# Substitutions in an antibody Fv designed against PasT (RatA)

The target was the ribosome association toxin PasT (RatA): MSSISRQAVVPYTPQEMFDLVNDVESYPRFLPGCRSAAVLERGDDEVKASVELAKGAVRKSFTTRNRLQRHKMIEMRLVEGPFRQLEGFWRFDALEDGRTRVALDLDFEFSSRLVRAVVGPVFHQVANSLVEAFVRRAREVYGVR

The starting Fv, with each chain numbered sequentially, was: VH: QVQLTESGPGLVAPSQSLSITCTVSGFSLTDYAVHWVRQPPGKGLEWLVVIFISGNTNYNSALKSRLSISKDNSKSQVFLKMNSLQTDDTAMYYCARGEDMEYWGQGTTLTVSS VL: DIELTQSPATLSVTPGDSVSLSCRASQSVSSELHWYQQKSHESPRLLIKYTNQRVSGIPSRFSGSGSGTDFTLSINSVETEDFGMYFCQQSHGAPLTFGGGTKLEIK

The two are predicted to dock like this:
């Protein structure tokens, strides 16, 4: 079992940051290592999404079911992919000074040692850079604050 | 295929105004920011301004009083206006796409001369 | 304004040599330092973004390193197509600024 925990404090609202993270189809435009992304199913408070990671010759997809608490949280649970398990949480907490704490927590285990050797490096690279990539994307979308 | 193409007047007299247009293709102005950067002959690069996806802007403060940027998303065009031109505004003017400025146009030359 | 100082101003080398180009910032730019190549009569070409992320299509002989105020572009085994100007650029603070450049030329 491996885990990643990252956070940043940003001058954007919880709604603005939530909307960026929930716009899964935009991920290939700015996330390093993300070759494609699609929304497979969209409900009121649920999104089923697939993400394809690529680095060199390695290409692997995984699918999550994302449960939404609008502007507050996105819970991600594995549906299909090279994992024995994958669970993640995005949180968007308003701070008293008008800024937002954006936090990502991921817990995961690859399906085998071989899968970990092949997929692990690209997954760790993408996952560890996610919060920073969304902060930079927020600047491109909303501007400097 | 991502392309940016700058177009402008080429030669302008001092004290006049510059209007140059960046026409883009292969992407939407609703998906990426666009920057303007200039390069005087034989010299380095000077960043001028960015227009963000939202339409918000950020100007180089040294030039802000003379610069204006706007865009028309439906026409895939970004417009730069510069007032009160001087001879030291002579440069190649580029537009560039994205937060990382990965894609650049070929540039358009402005010469300010009497 | 964040000033970027590049050194040396000129590097004269033979193809096959390995070189390092320096960029120093007047204050920390964290990891928001980028490298461009520019050949005569051409637009700048982004090589490296965010210190060490090579852009797709850039040869593996180019690499970047550093942090804060001190940054390096390395070219392992220079090829004839590599001669030209190299600029660093920071995106940490407005205005965005470029270094004065390093000219890489044939000895």
């Amino acid at each position: 079992m491996s885990s990643i925990s990252r956070q940043a404090v940003v001058p954007y609202t919880p709604q603005e940051m939530f909307d960026l993270v929930n716009d899964v189809e935009s991920y290939p435009r700015f996330l390093p290592g993300c070759r494609s992304a699609a929304v497979l199913e969209r409900g009121d408070d649920e999104v089923k999404a697939s993400v394809e990671l690529a680095k060199g010759a390695v290409r692997k997809s995984f699918t999550t079911r994302n449960r939404l608490q609008r502007h507050k949280m996105i819970e991600m649970r594995l549906v299909e992919g090279p994992f024995r398990q994958l669970e993640g949480f995005w949180r968007f907490d308003a701070l008293e000074d008008g800024r937002t704490r954006v936090a990502l927590d991921l817990d995961f285990e690859f399906s085998s040692r071989l899968v970990r050797a092949v997929v692990g490096p690209v997954f760790h690279q993408v996952a560890n850079s996610l919060v920073e990539a969304f902060v930079r994307r927020a600047r491109e979308v909303y501007g400097v604050r | 295929q991502v392309q940016l193409t700058e177009s402008g007047p080429g030669l302008v007299a001092p004290s006049q105004s510059l209007s140059i247009t960046c026409t883009v293709s292969g992407f939407s102005l609703t998906d990426y920011a666009v920057h303007w950067v200039r390069q005087p002959p034989g010299k380095g690069l000077e960043w001028l301004v960015v227009i963000f996806i939202s339409g918000n802007t950020n100007y180089n403060s040294a030039l802000k009083s003379r610069l204006s940027i706007s865009k028309d998303n439906s026409k895939s065009q970004v417009f730069l206006k510069m007032n009160s031109l001087q001879t030291d505004d002579t440069a190649m003017y580029y537009c560039a796409r994205g937060e990382d400025m990965e894609y650049w146009g070929q540039g358009t030359t402005l010469t300010v001369s009497s | 304004d964040i000033e970027l100082t590049q050194s040396p101003a000129t590097l004269s080398v033979t193809p096959g040599d390995s070189v390092s180009l320096s960029c120093r910032a007047s204050q920390s730019v964290s990891s928001e330092l980028h490298w461009y190549q520019q050949k005569s009569h051409e637009s700048p070409r982004l090589l490296i973004k965010y210190t060490n992320q090579r852009v797709s299509g850039i040869p593996s002989r180019f690499s970047g390193s550093g942090s804060g105020t001190d940054f390096t572009l390395s070219i392992n085994s220079v090829e004839t197509e590599d001669f030209g100007m190299y600029f660093c650029q920071q995106s940490h603070g407005a205005p965005l600024t470029f270094g004065g450049g390093t000219k890489l030329e044939i000895k």

All structures and changes in binding described here were computed, and none was checked by experiment.

## Round 1

Heavy-chain S54P/N56R in CDR-H2, with light-chain S31A in CDR-L1, greatly reduced predicted binding. Heavy-chain S54 and N56 had hydrogen-bonded to the backbone of target V141 and Y142, respectively, while light-chain S31 only grazed target E132. The variant could not be placed reliably on the target. Proline lacks both serine's hydroxyl and its backbone NH, a plausible cause, although the substitutions were not tested separately. The starting sequence remained the working design.

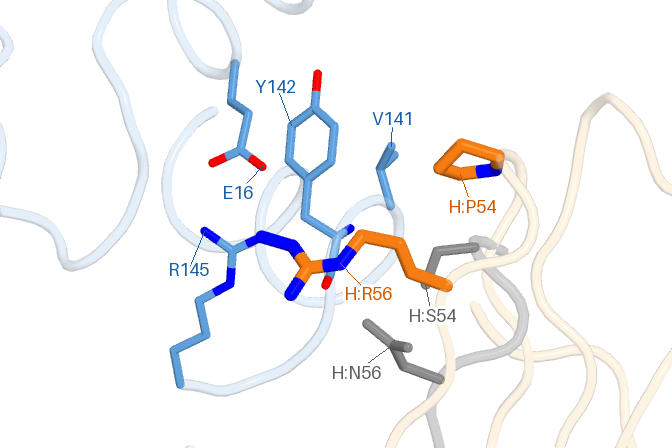
Heavy-chain S54P/N56R is shown with target V141, Y142 and R145, with old side chains in gray, new ones in orange and target residues in blue. The close-ups each come from a single predicted structure, whose polar contacts are dashed; the description keeps to bonds found in a majority of the models.

## Round 2

The predicted effect of heavy-chain F52Y/I53V, in CDR-H2, was positive. Y52 kept the phenylalanine's contacts with target R139, E140 and G143 and added a hydrogen bond to the V144 backbone. The smaller V53 still lay against target E140 and V141 and preserved the main-chain hydrogen bond with E140. Some packing by heavy-chain Y32, A33 and E99 was lost, while light-chain E32 gained packing against target R139. The tyrosine hydroxyl may explain the improvement, but the credit belongs to the pair. Both substitutions entered the working design.

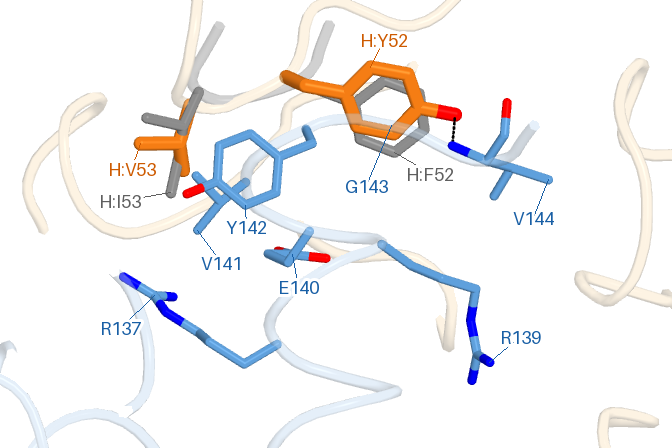
Heavy-chain F52Y/I53V is shown with target R137 and R139 through V144.

## Round 3

Light-chain E32Y, in CDR-L1, improved predicted binding and was carried forward. The glutamate had rested against target R139 and formed a salt bridge with it. Tyrosine gave up the charge pairing but kept the packing, and the light-chain S91 backbone gained a hydrogen bond to R139. An aromatic ring offers a broad face to an arginine, and this, with the new bond, may have outweighed the lost salt bridge.

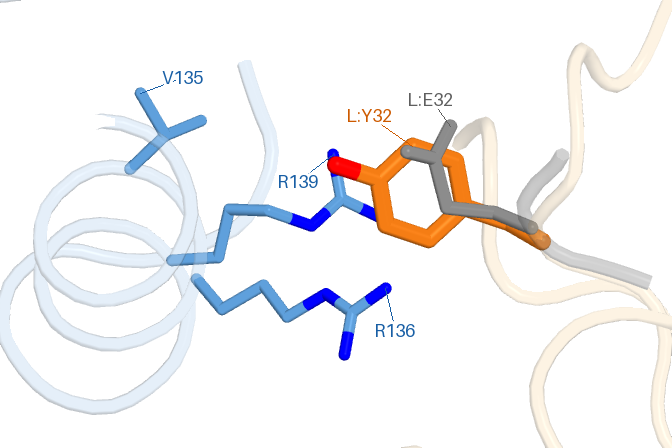
Light-chain E32Y is shown with target V135, R136 and R139.

## Round 4

Predicted binding fell with heavy-chain T30D in CDR-H1 and light-chain G93K/A94N in CDR-L3. Heavy-chain position 30 only brushed target R137 before and after, and the same was true of light-chain position 93 and target V144. Light-chain N94 turned a marginal contact into a hydrogen bond with the V144 backbone. These contacts did not explain the decline, and the set was discarded.

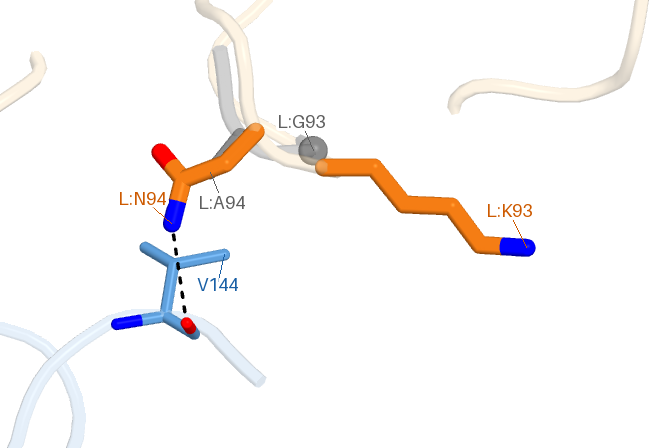
Light-chain G93K/A94N is shown with target V144.

## Round 5

Light-chain Q53E/S91D, in CDR-L2 and CDR-L3, left predicted binding essentially unchanged. E53 formed a salt bridge with target R136, which the glutamine had scarcely reached. D91 kept the backbone hydrogen bond to target R139 and added a salt bridge with it, but heavy-chain E99 lost its own bridge to that arginine. The two carboxylates may have competed for one partner, offsetting the gains. The working design stayed as it was.

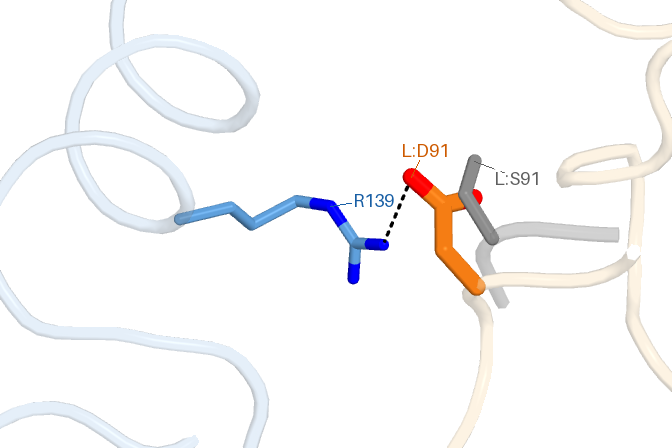
Light-chain S91D is shown with target R139.

## Round 6

Heavy-chain N58Y, in CDR-H2, had a strongly negative predicted effect and was dropped. The asparagine had made only glancing contact with target V144, and the tyrosine made no persistent contact with the target. So small a change in contacts did not account for so large a loss.

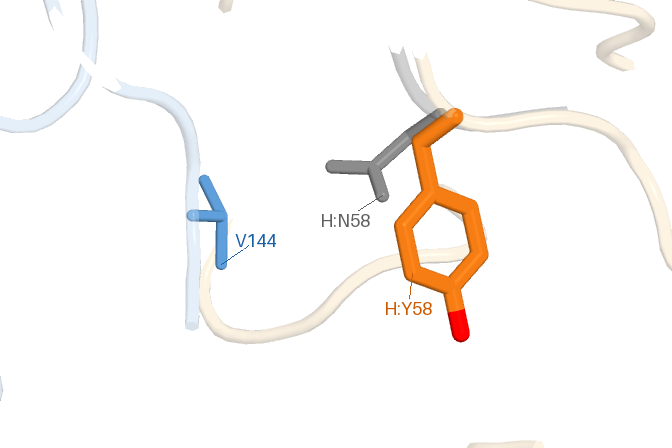
Heavy-chain N58Y is shown with target V144.

## Round 7

Combining heavy-chain D31E in CDR-H1 with light-chain Y32R/S91R sharply reduced predicted binding. Heavy-chain D31 had formed a salt bridge with target R29 and a backbone hydrogen bond to R137, while both light-chain residues had engaged target R139. No dependable model of the complex emerged. Placing arginines beside R139 probably caused charge repulsion, though the longer acid at heavy-chain position 31 could also have contributed. None of the substitutions was kept.

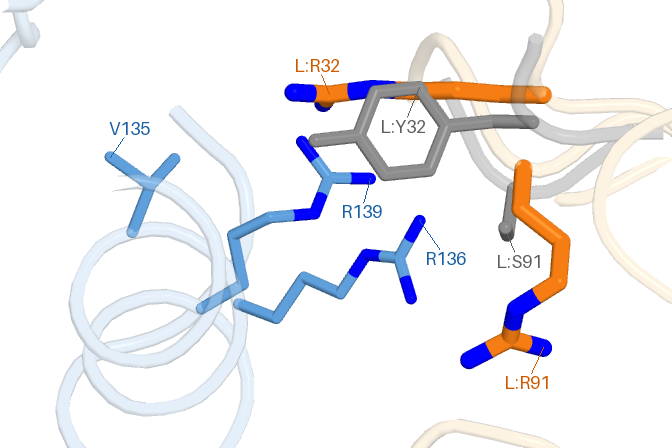
Light-chain Y32R/S91R, laid onto the earlier design's pose, is shown with target V135, R136 and R139.

## Round 8

With heavy-chain G98P in CDR-H3 and light-chain S91Q, predicted binding was much reduced. Heavy-chain P98 pressed against target E140, which the glycine had only skimmed, and light-chain Q91 retained the backbone hydrogen bond to target R139. However, the salt bridge from heavy-chain E99 to R139 disappeared. Proline may have distorted CDR-H3, or glutamine may have crowded the arginine. The pair was rejected.

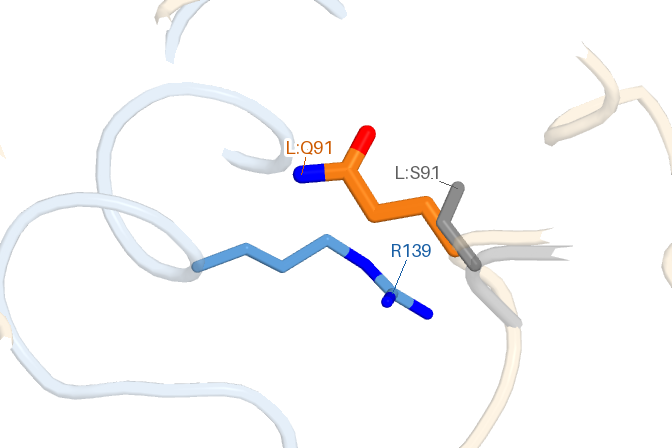
Light-chain S91Q is shown with target R139.

## Round 9

Heavy-chain E99L in CDR-H3, together with light-chain Q53E/S91D, improved predicted binding. Heavy-chain L99 exchanged the glutamate's salt bridge with target R139 for packing against R139 and V144, and its backbone hydrogen-bonded to E140. Light-chain E53 and D91 again formed salt bridges with target R136 and R139, respectively.

The light-chain pair had been neutral in round 5, so E99L made the difference in this background. A likely reading is that D91 took over the charge pairing, freeing heavy-chain position 99 to supply a nonpolar surface. All three substitutions joined the working design.

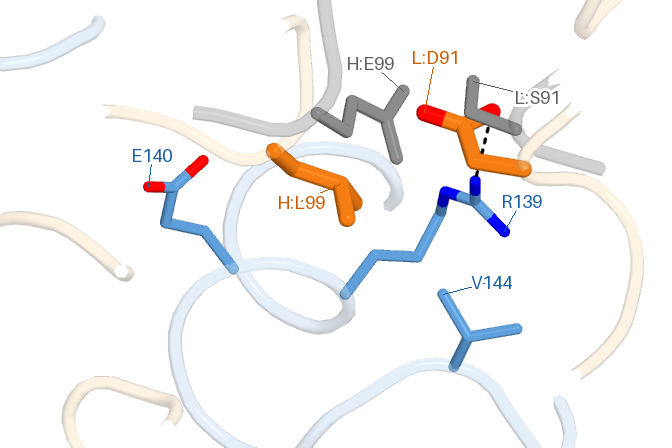
Heavy-chain E99L and light-chain S91D are shown with target R139, E140 and V144.

## Round 10

Heavy-chain Y52G/G98H with light-chain E53Q caused a large drop in predicted binding, and the variant had no reliable placement on the target. In the working design, heavy-chain Y52 covered target E140, Y142 and G143 and hydrogen-bonded to the V144 backbone. Glycine removed that side chain, histidine added bulk near target E140, and glutamine removed the charge that paired with target R136. Any of these could have contributed, and none was retained.

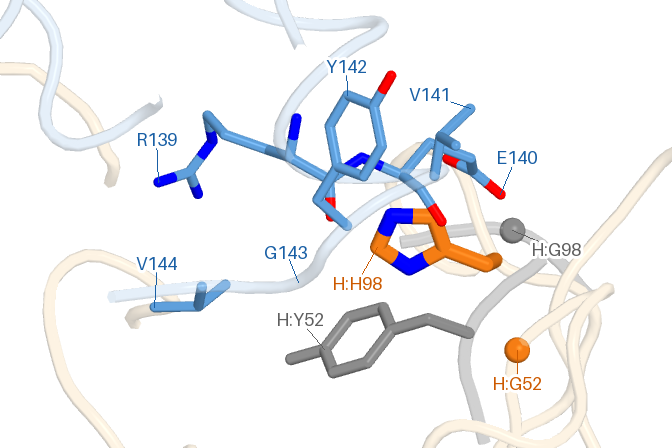
Heavy-chain Y52G/G98H, laid onto the earlier design's pose, is shown with target R139 through V144.

## Round 11

The predicted effect of heavy-chain D31Q/L99V with light-chain Y32H was negative. Heavy-chain Q31 still touched target R29 and kept the backbone hydrogen bond to R137, but the salt bridge was gone. The shorter heavy-chain V99 lay against target E140 instead of R139 and V144, while light-chain H32 stayed in contact with R139. Lost charge and shorter reach were both plausible causes. The working design was kept.

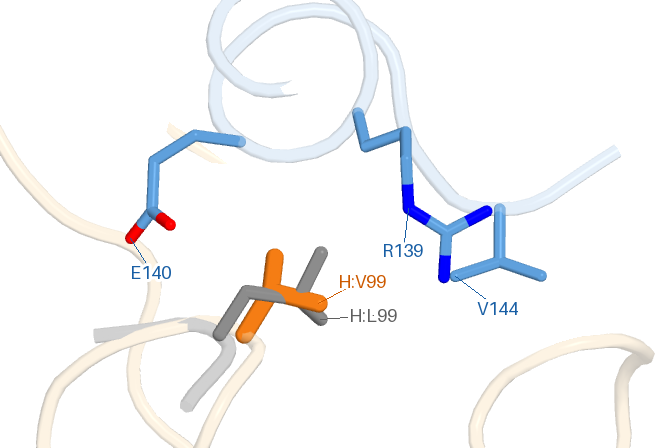
Heavy-chain L99V is shown with target R139, E140 and V144.

## Round 12

Predicted binding was reduced by heavy-chain Y52A/S54T. Alanine made only faint contact with target E140 through G143 and lost the tyrosine's bond to V144. T54 preserved the serine's hydrogen bonds to target V141 and added packing against V141 and Y142. Heavy-chain V53 and N58 also gained hydrogen bonds to the target backbone. These additions apparently could not make up for the missing ring, and the pair was set aside.

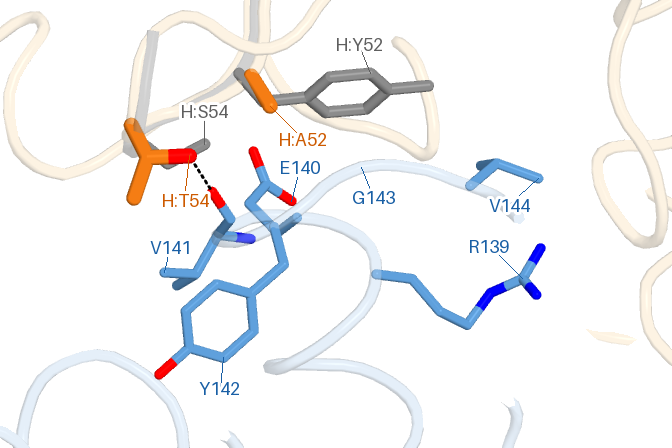
Heavy-chain Y52A/S54T is shown with target R139 through V144.

## Round 13

Heavy-chain S54K with light-chain V55A in CDR-L2 made no clear difference to predicted binding. Heavy-chain K54 kept the main-chain hydrogen bond with target V141 and traded the hydroxyl's bond for packing against V141 and Y142. Heavy-chain N56 lost its bond to target Y142, while heavy-chain A33 and Y52 gained packing. Light-chain position 55 had no lasting target contact in either form. Gains and losses seemed to balance, and neither substitution was adopted.

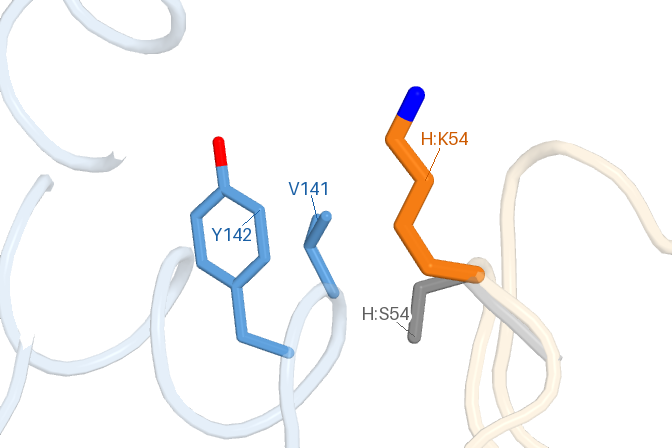
Heavy-chain S54K is shown with target V141 and Y142.

## Round 14

Heavy-chain Y52I/N56P severely reduced predicted binding. Isoleucine still met target Y142 and G143 but lost the E140 contact and the hydrogen bond to V144. Proline lost the asparagine's bond to the target Y142 backbone and made no stable contact. Heavy-chain V53 also lost its hydrogen bond and packing with target E140, suggesting that the disturbance spread along CDR-H2. The pair was discarded.

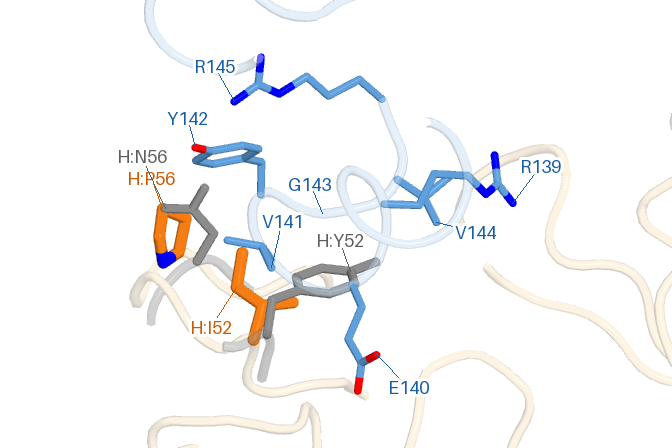
Heavy-chain Y52I/N56P is shown with target R139 through R145.

## Round 15

For heavy-chain S54R/L99W, the predicted effect was strongly negative. R54 made the same contacts as lysine had in round 13, without serine's hydroxyl bond. W99 kept the leucine's contacts and added packing against target E140, and heavy-chain A33 and light-chain A94 gained packing too. The contacts offered no clear explanation, although tryptophan may have been too bulky for the site. Neither substitution was carried forward.

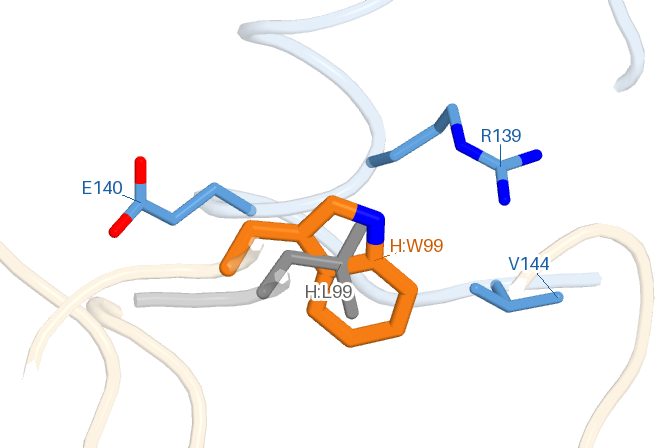
Heavy-chain L99W is shown with target R139, E140 and V144.

## Round 16

Light-chain Y50K, in CDR-L2, reduced predicted binding. The tyrosine had rested against target R136, whereas lysine formed a salt bridge with target E132. Light-chain E53 also lost its bridge to R136. The new ion pair, along with added packing from heavy-chain S54 and light-chain L96, apparently did not compensate for releasing that arginine. The tyrosine was retained.

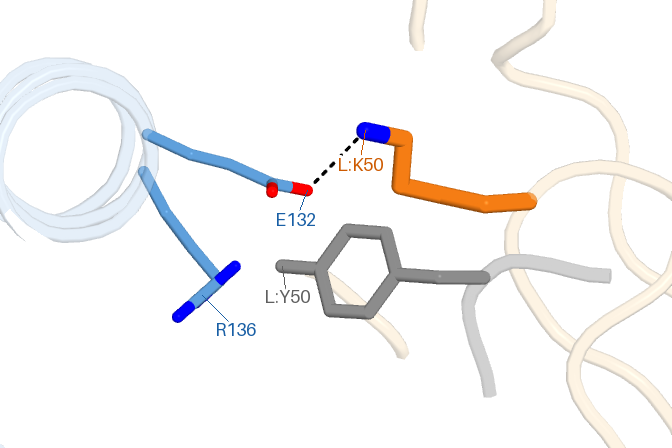
Light-chain Y50K is shown with target E132 and R136.

## What the predictions favor

The best design was the one reached in round 9, carrying heavy-chain F52Y/I53V/E99L and light-chain E32Y/Q53E/S91D. Its interface was modelled with confidence, and its predicted binding was greatly improved over the start.

Its sequence was: VH: QVQLTESGPGLVAPSQSLSITCTVSGFSLTDYAVHWVRQPPGKGLEWLVVIYVSGNTNYNSALKSRLSISKDNSKSQVFLKMNSLQTDDTAMYYCARGLDMEYWGQGTTLTVSS VL: DIELTQSPATLSVTPGDSVSLSCRASQSVSSYLHWYQQKSHESPRLLIKYTNERVSGIPSRFSGSGSGTDFTLSINSVETEDFGMYFCQQDHGAPLTFGGGTKLEIK

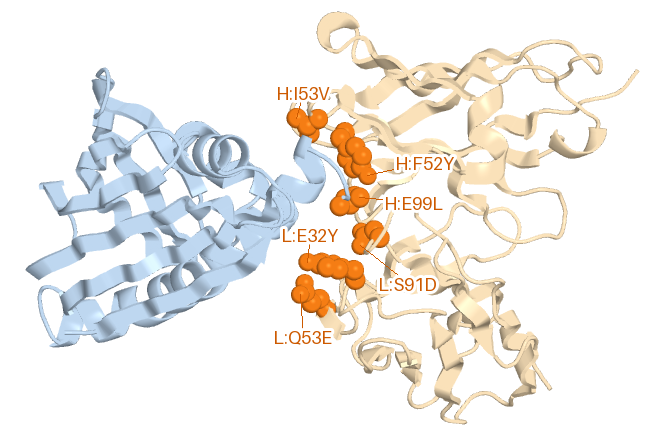
The whole final complex is shown with the target in pale blue, the binder in pale orange and the side chains that differ from the start as orange spheres.

The predictions favored a binder that grips the end of the target's last helix and the loop beyond it. Along target E140 to V144, that meant an aromatic hydrogen-bond donor at heavy-chain position 52 (tyrosine), a compact nonpolar residue at 53 (valine) and small polar residues at 54 and 56 (serine and asparagine), with position 54 showing some tolerance. Backbone hydrogen bonds from heavy-chain A33 and L99 held target E140.

At the target's arginines, the predictions favored acids, often supported by packing. R29 paired with heavy-chain D31, and R136 lay against light-chain Y50 and paired with light-chain E53. R139 was best served by a single acid, light-chain D91, flanked by light-chain Y32 and a medium-sized nonpolar side chain, heavy-chain L99.

The predictions disfavored light-chain Y50K and heavy-chain N58Y, each tested alone. On the weaker evidence of combined substitutions, they also argued against positive charges beside target R139, prolines at heavy-chain positions 54, 56 and 98, loss of the ring at heavy-chain 52, and valine or tryptophan in place of heavy-chain L99.